Biochemist: The target is a bacterial DUF5082 domain-containing protein: MGRAALQAQLHKLSKDFSTVTANILELESVKSTLSGVSTEITYELTDYDTVKTSYNLAGTSYEQETSNEEKLLKDASTKYEEHKTNTLSKLTIKIDELKSEAAGLRFGMNALSYEIANTEED

The starting binder is a nanobody, numbered sequentially: ELQLVESGGGLVQAGGSLTVSCAASGFTISDYIIGWSRQAPGKERELVAYISPLGDPKYEDTVKGRFTISRDNAKNTLYLQMNSLKPEDTAMYYCARFTLGDPFSFYWGQGTQVTVSG

This is the structural model for those sequences.
């Protein structure tokens, strides 16, 4: 392979490396942002104990409805946590794939640089 | 099926020596650029050494004089002899096959861990 062809290939790998590196940075930023997202679902039930105490409510219907709401929120929060965890795992896998590609491109760029230095001008 | 299987890693004292091997299958190593890279925890993977089809070895400056790359074409196996090991040589060592022409391609092995204590 002549020097001009080696230089053209080095330029191509350098462009690909820049693209892959930019994609890594973007995905790492997305992963960092997602890691900070709360999956907890909360609502304010500030009057529950007051209503129960003030009106001496002992009916199972009122207590059952509050317990059902807490279960639904817990179930929803659990599903959000599962989705967050799965998405973080997929991001990690993709980032690792891109880092392996970047390492291969860097290895190739380094080897091409050595070969160009030892090749006469076309 | 193309495979690169590294072996020979382990724990070694600073100043010691270790040889890692890469058994290749599914291709003839003398037809390709084949070499070693390494990745320390929290660092990017870096080139260590490679050998051309003509048998011409190249080394990164940080390992030149301490490491020797060689291949045994009859066994289709690549070696890296590492001498005067330092703690900063601690890394996962990966065998790699490359083509530098068009199209560019590369394959990595799974790696073998080298740990230098001291």
């Amino acid at each position: 392979m002549g020097r001009a062809a080696l230089q053209a290939q080095l330029h191509k790998l350098s462009k690909d490396f820049s693209t892959v590196t930019a994609n890594i940075l973007e995905l790492e930023s997305v992963k960092s942002t997602l890691s900070g997202v709360s999956t907890e679902i909360t609502y304010e039930l500030t009057d529950y104990d007051t209503v129960k105490t003030s009106y001496n409510l002992a009916g199972t219907s009122y207590e059952q409805e509050t317990s059902n709401e807490e279960k639904l929120l817990k179930d929803a929060s659990t599903k959000y946590e599962e989705h967050k965890t799965n998405t973080l795992s997929k991001l990690t896998i993709k980032i690792d794939e891109l880092k392996s590609e970047a390492a291969g491109l860097r290895f190739g760029m380094n080897a091409l640089s050595y070969e160009i230095a030892n090749t006469e001008e076309d | 099926e193309l495979q690169l299987v590294e072996s020979g890693g382990g724990l070694v004292q600073a100043g010691g020596s270790l040889t890692v091997s890469c058994a290749a299958s599914g291709f003839t190593i003398s037809d390709y650029i084949i070499g070693w890279s390494r990745q320390a925890p929290g660092k990017e993977r870096e080139l260590v050494a490679y050998i051309s089809p003509l048998g011409d070895p190249k080394y990164e400056d940080t390992v030149k004089g301490r490491f020797t790359i060689s291949r045994d074409n009859a066994k289709n196996t690549l070696y890296l002899q590492m001498n005067s090991l330092k703690p900063e040589d601690t890394a996962m060592y990966y065998c790699a096959r490359f083509t530098l022409g068009d199209p560019f391609s590369f394959y990595w092995g799974q790696g073998t861990q080298v740990t230098v204590s001291g």

Where do they meet?

Structural biologist: Mainly along a target helix from Ser100 to Glu115, with Gln9 and Leu13 alongside. The binder's CDR3 covers target Gly104 and Gly108, its CDR2 reaches target Tyr114, and both loops join the framework around target Phe107. All structures and binding effects here are computed estimates, untested by experiment.

Biochemist: What happens with binder Phe98 to Leu and Leu100 to Met?

Structural biologist: Phe98 touches target Gly104, Phe107 and Gly108; Leu100 touches target Gly108, Ala111 and Leu112, and its backbone bonds to Gln9. The pair is predicted to be harmless but no better, so the start remains the baseline. Leu98 keeps only target Phe107 and Met100 only Leu112, perhaps offset by new packing elsewhere.

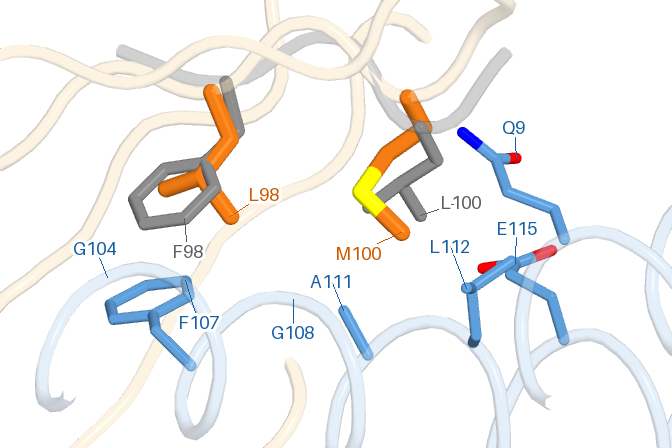
Phe98 to Leu and Leu100 to Met, old side chains gray and new orange, with target residues including Phe107 and Leu112 in blue. Only one of the repeated predictions is pictured each time, with dashes for its possible hydrogen bonds; a bond that most other predictions lack is treated as absent in the text.

Biochemist: And binder Phe98 to Tyr with Pro103 to Met?

Structural biologist: Phe98 lies against the target helix, while Pro103 grazes target Gln9. Predicted affinity is far lower. No reliable pose emerges, so the cause is unclear.

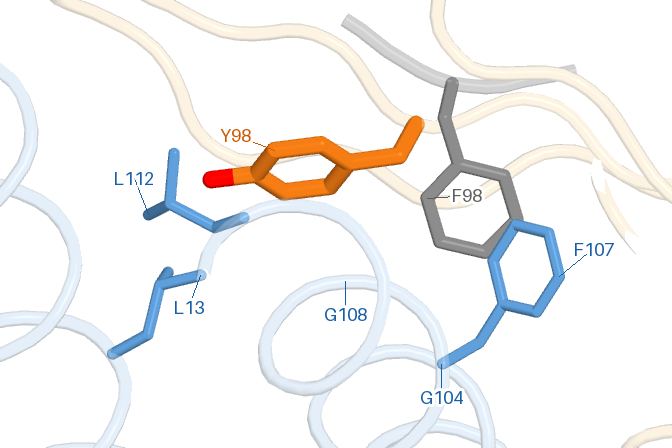
Phe98 to Tyr near target Gly104, Phe107 and Gly108.

Biochemist: What about binder Tyr50 to Trp, also with Pro103 to Met?

Structural biologist: Tyr50 contacts target Phe107, Ala111 and Tyr114 and hydrogen-bonds to Glu115. This is a predicted loss, without a trustworthy pose. Tryptophan may be too bulky, or proline's rigidity may matter to CDR3.

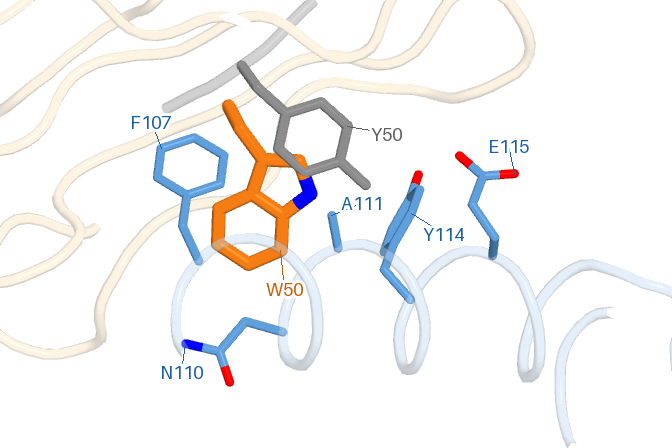
Tyr50 to Trp near target Phe107, Tyr114 and Glu115.

Biochemist: Binder Phe106 to Arg?

Structural biologist: The ring rests on target Glu101 and Gly104. The change is predicted to weaken binding greatly. The binder cannot be placed with confidence, but a flat ring probably suits this patch better than a flexible, charged chain.

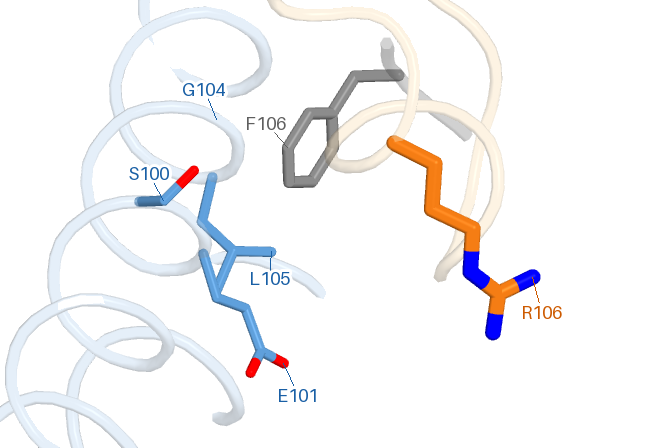
Phe106 to Arg, overlaid on the baseline pose, near target Glu101 and Gly104.

Biochemist: How does binder Phe98 to Val fare?

Structural biologist: Phe98 spans target Gly104, Phe107 and Gly108. Valine is predicted to be helpful, and this variant becomes the baseline. Val98 touches only target Phe107; a compact hydrophobic residue may let the surrounding loop settle more comfortably on the helix.

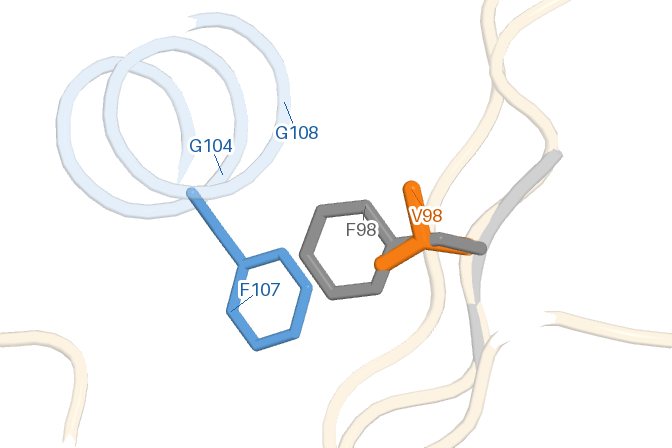
Phe98 to Val beside target Gly104, Phe107 and Gly108.

Biochemist: What of binder Phe104 to Ile with Phe106 to Asn?

Structural biologist: Phe104 covers target Leu13, Gly104, Leu105 and Gly108, and Phe106 covers target Glu101 and Gly104. The predicted loss is large and the pose uncertain. Glycines leave the helix backbone exposed, so broad rings may cover it in a way these replacements cannot.

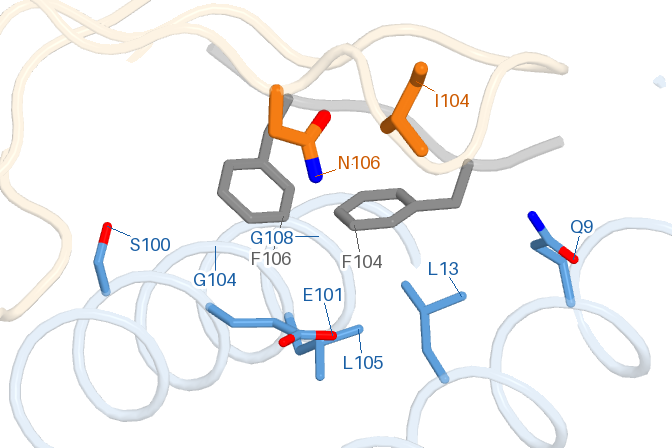
Phe104 to Ile and Phe106 to Asn, overlaid on the baseline pose, near target Leu13, Glu101 and Gly104.

Biochemist: And binder Lys58 to Gly with Asp102 to Glu?

Structural biologist: Lys58 leans on target Tyr114, and Asp102 brushes target Gln9. The pair is predicted to be very harmful. Gly58 has no stable contact, Glu102 reaches target Lys12, and binder Leu100 loses target Gln9, Gly108 and Ala111. Both loops seem affected, though neither change is isolated.

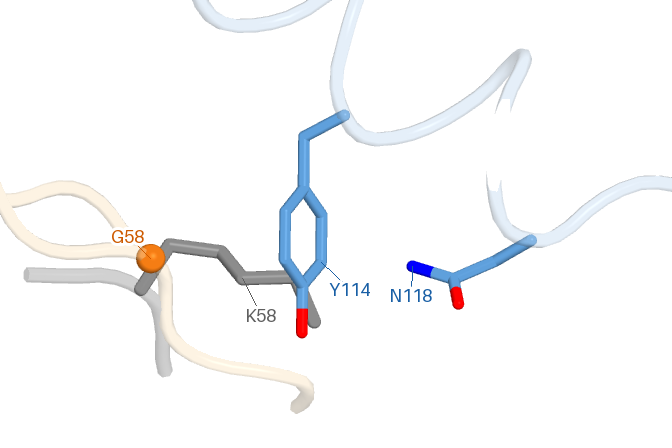
Lys58 to Gly near target Tyr114 and Asn118.

Biochemist: What about binder Gly35 to Leu, in CDR1?

Structural biologist: Gly35 only just reaches target Phe107. Predicted affinity is much lower, with no dependable pose. There is probably too little room for leucine here.

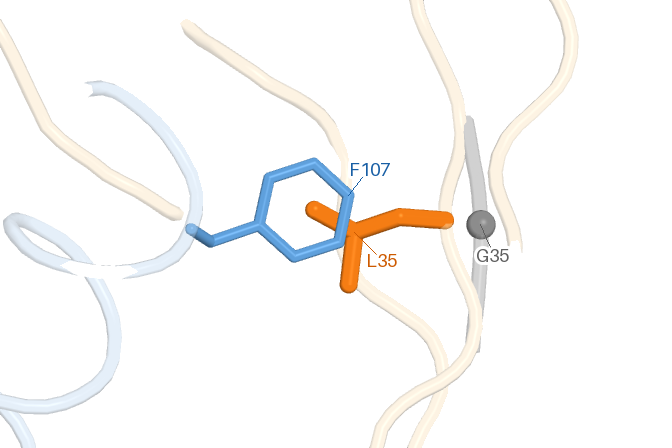
Gly35 to Leu, overlaid on the baseline pose, beside target Phe107.

Biochemist: Binder Tyr50 to Asn?

Structural biologist: In this baseline, Tyr50 lies against target Phe107, Ala111 and Tyr114. The change is predicted to weaken binding. Asn50 keeps only target Phe107, and binder Leu100 loses its bond to target Gln9. A short polar side chain apparently cannot replace the ring's broad surface.

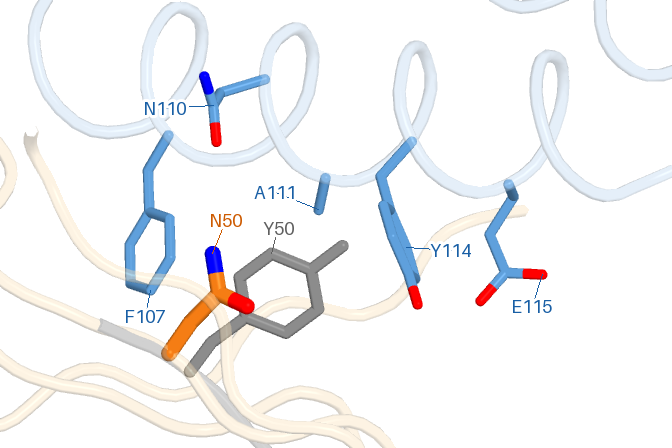
Tyr50 to Asn near target Phe107, Ala111 and Tyr114.

Biochemist: And binder Tyr50 to Phe with Leu100 to Asn?

Structural biologist: Tyr50 has those same partners, and Leu100 covers target Gly108, Ala111 and Leu112. Predicted affinity is lower. Phe50 preserves the ring's packing, while Asn100 gives up target Gly108 and Ala111. That suggests lost hydrophobic cover, although the missing tyrosine hydroxyl could contribute.

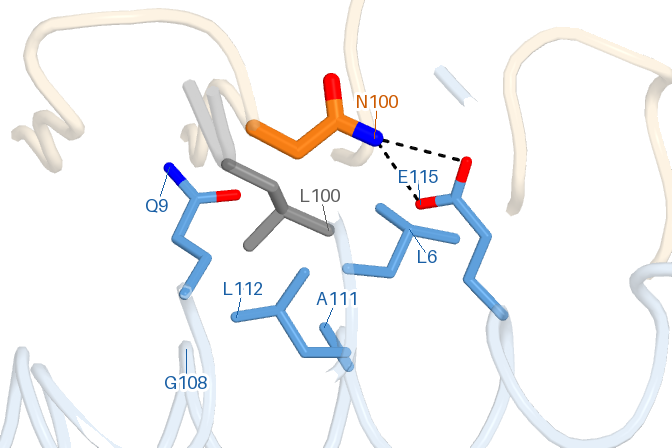
Leu100 to Asn near target Gln9, Gly108, Ala111 and Leu112.

Biochemist: What do binder Tyr32 to Asp and Val98 to Asp do?

Structural biologist: Tyr32 has no lasting contact, and Val98 touches target Phe107. Together they are predicted to be harmful. The binder adopts a different pose, with Asp98 forming a salt bridge to target Arg106. A charge is probably poorly accommodated in valine's nonpolar setting.

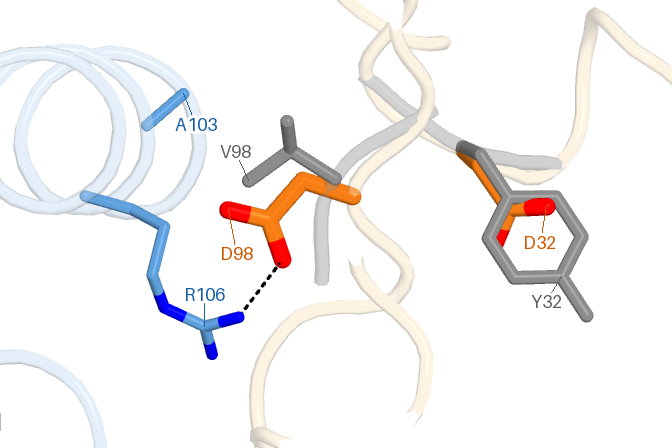
Val98 to Asp and Tyr32 to Asp, with the old binder overlaid on the new pose and target Ala103 and Arg106 drawn.

Biochemist: Binder Leu100 to Phe?

Structural biologist: Besides its helix packing, Leu100 makes a backbone hydrogen bond to target Gln9. The result is a predicted loss. Phe100 still covers target Gly108, Ala111 and Leu112, but the bond disappears, perhaps because the larger ring displaces the loop.

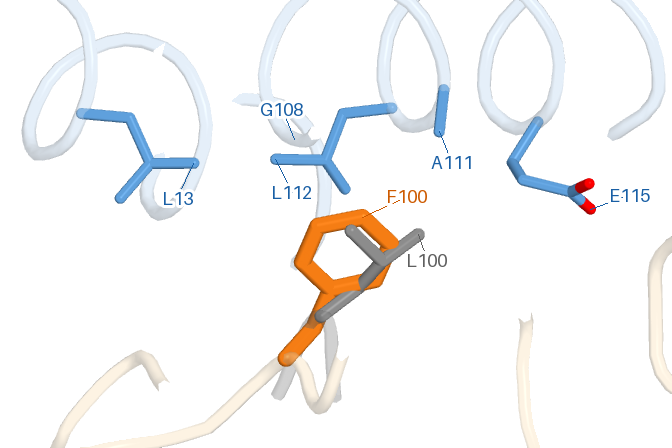
Leu100 to Phe near target Gly108, Ala111 and Leu112.

Biochemist: How about binder Asp56 to Arg with Tyr59 to Val?

Structural biologist: Asp56 has no regular partner, and Tyr59 skims target Tyr114. The pair is predicted to strengthen binding and joins the baseline. Arg56 lies against target Tyr114 and Asn118, Val59 makes no stable contact, and binder Lys58 hydrogen-bonds to target Asn110. Arginine's reach plausibly extends the interface, but either change could contribute.

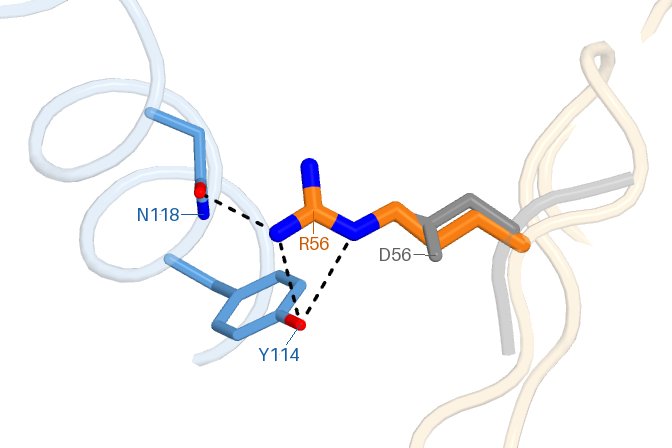
Asp56 to Arg beside target Tyr114 and Asn118.

Biochemist: And binder Phe104 to Arg with Phe106 to Leu?

Structural biologist: The rings flank target Gly104, the first reaching target Leu13 and Leu105, the second Ser100 and Glu101. Predicted affinity is far lower, and the pose is unresolved. Placing a charge among leucines while removing both flat surfaces is a likely cause.

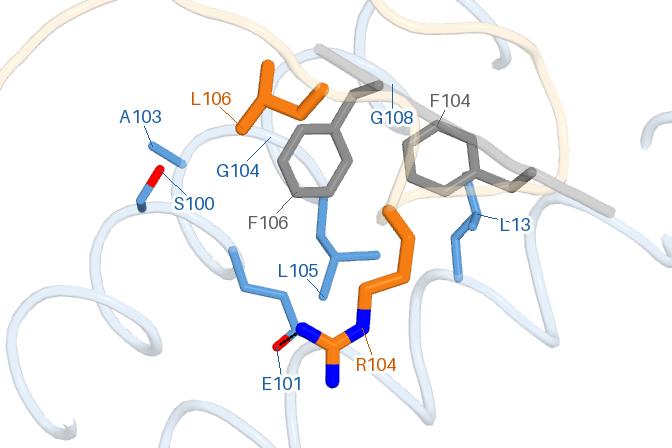
Phe104 to Arg and Phe106 to Leu near target Leu13, Glu101, Gly104 and Leu105.

Biochemist: What about binder Pro57 to Ile with Phe106 to Tyr?

Structural biologist: Pro57 has no consistent contact; Phe106 sits on target Ser100, Glu101 and Gly104. This is a predicted gain, and both changes enter the baseline. Tyr106 keeps that packing, and the Ile57 backbone hydrogen-bonds to target Tyr114. Binder Tyr50 gains bonds to target Glu115 and the Ala111 backbone, though contacts with target Asn110 and a bond to Ser100 go. Removing proline may let CDR2 adjust, but the credit cannot be divided.

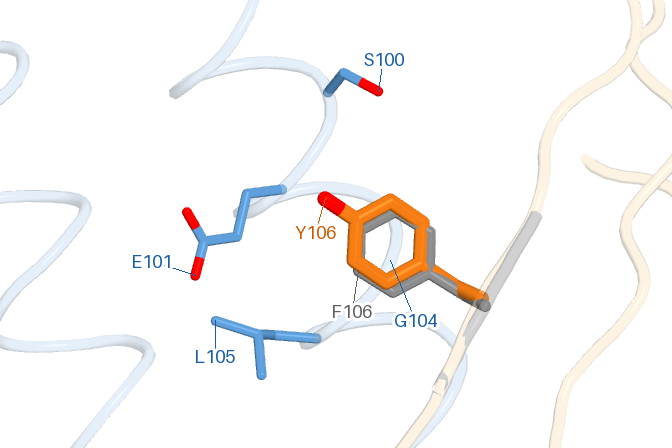
Phe106 to Tyr near target Ser100, Glu101 and Gly104.

Biochemist: Binder Val98 to Ala with Phe104 to Ile?

Structural biologist: Val98 meets target Phe107, and Phe104 bridges target Leu13 and the main helix. The variant is predicted to be very harmful. Ala98 retains its partner, but Ile104 merely grazes target Glu101, and binder Leu100 and Gly101 lose contacts too. The ring may anchor much of CDR3, although alanine could share the blame.

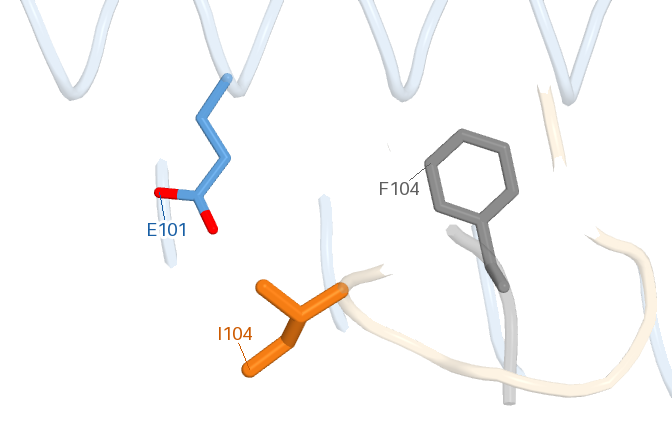
Phe104 to Ile near target Glu101, with the old binder overlaid on the new pose.

Biochemist: And binder Leu100 to Val with Tyr106 to Phe?

Structural biologist: Leu100 covers target Gly108, Ala111 and Leu112; Tyr106 covers target Ser100, Glu101 and Gly104. These changes are predicted to weaken binding. Phe106 keeps the same partners, but Val100 misses target Ala111, and binder Tyr50 loses its hydrogen bonds while contacts with target Asn110 return. Valine may be too short, though the lost hydroxyl may also matter.

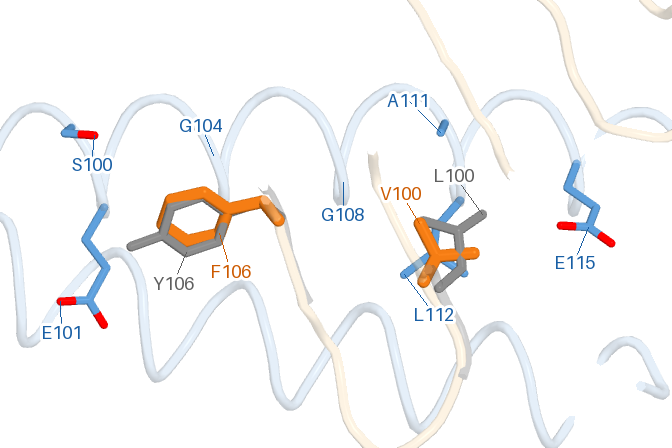
Leu100 to Val and Tyr106 to Phe near target Glu101, Gly104, Ala111 and Leu112.

Biochemist: What of binder Arg56 to Tyr with Leu100 to Arg?

Structural biologist: Arg56 now contacts target Tyr114, hydrogen-bonds to Asn118 and forms a salt bridge with Glu115; binder Leu100 sits as before. The predicted loss is large. Tyr56 only brushes target Tyr114. Arg100 pairs with target Glu115 but loses Gln9, Gly108 and Ala111, and binder Tyr50 loses its hydrogen bonds. The new salt bridge apparently cannot repay all that.

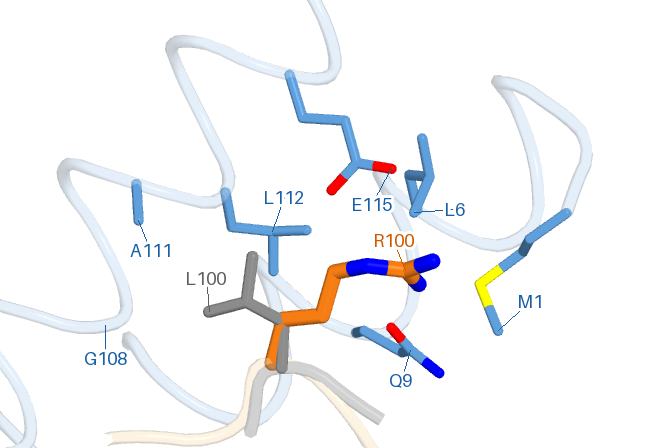
Leu100 to Arg near target Gln9, Leu112 and Glu115.

Biochemist: How about binder Tyr50 to Met with Val98 to Ile?

Structural biologist: Both touch target Phe107, and Tyr50 also bonds to target Ala111 and Glu115. Predicted affinity is lower. Ile98 keeps its partner, while Met50 contacts target Phe107, Asn110 and Ala111 without those bonds. The missing hydroxyl, or extra bulk at binder position 98, could explain it.

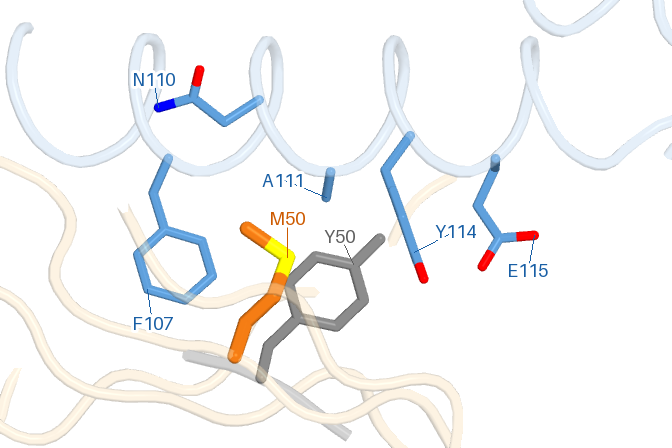
Tyr50 to Met near target Phe107, Asn110, Ala111 and Glu115.

Biochemist: Which design comes out best overall?

Structural biologist: The binder carrying Asp56 to Arg, Pro57 to Ile, Tyr59 to Val, Phe98 to Val and Phe106 to Tyr. Its predicted affinity is far higher than the start's, and its interface is modeled with confidence.

Its sequence is: ELQLVESGGGLVQAGGSLTVSCAASGFTISDYIIGWSRQAPGKERELVAYISPLGRIKVEDTVKGRFTISRDNAKNTLYLQMNSLKPEDTAMYYCARVTLGDPFSYYWGQGTQVTVSG

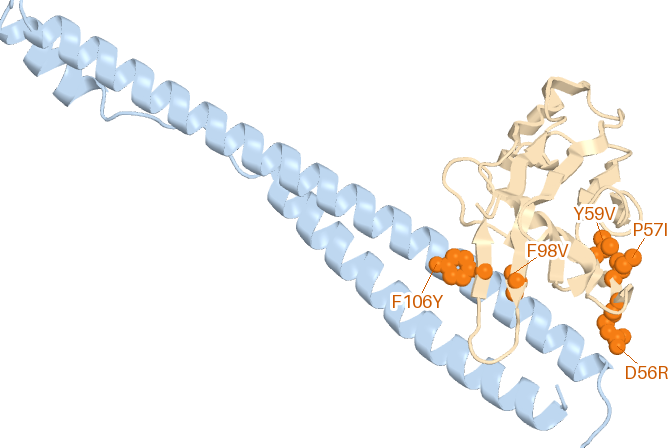
The whole final complex, target pale blue and binder pale orange, with side chains that differ from the start as orange spheres.

Biochemist: So what does this target want from a binder?

Structural biologist: The predictions favor close hydrophobic cover of its helix, with polar bonds around the edges. In the binder's CDR3, that means aromatic rings at 104 and 106 over the target's glycines, a compact valine at 98 against target Phe107, and leucine at 100 with its backbone bonded to target Gln9. In CDR2, they favor Tyr50 for packing and hydrogen bonding, and the combination including Arg56, Ile57 and Lys58 around target Tyr114, Glu115 and Asn118.

They argue against bulk at binder position 35, removing the rings at 50, 104 or 106, and putting charges at 98, 100, 104 or 106, even where a salt bridge can form. Many of these changes come in pairs, so the overall pattern is firmer than the verdict on any one residue.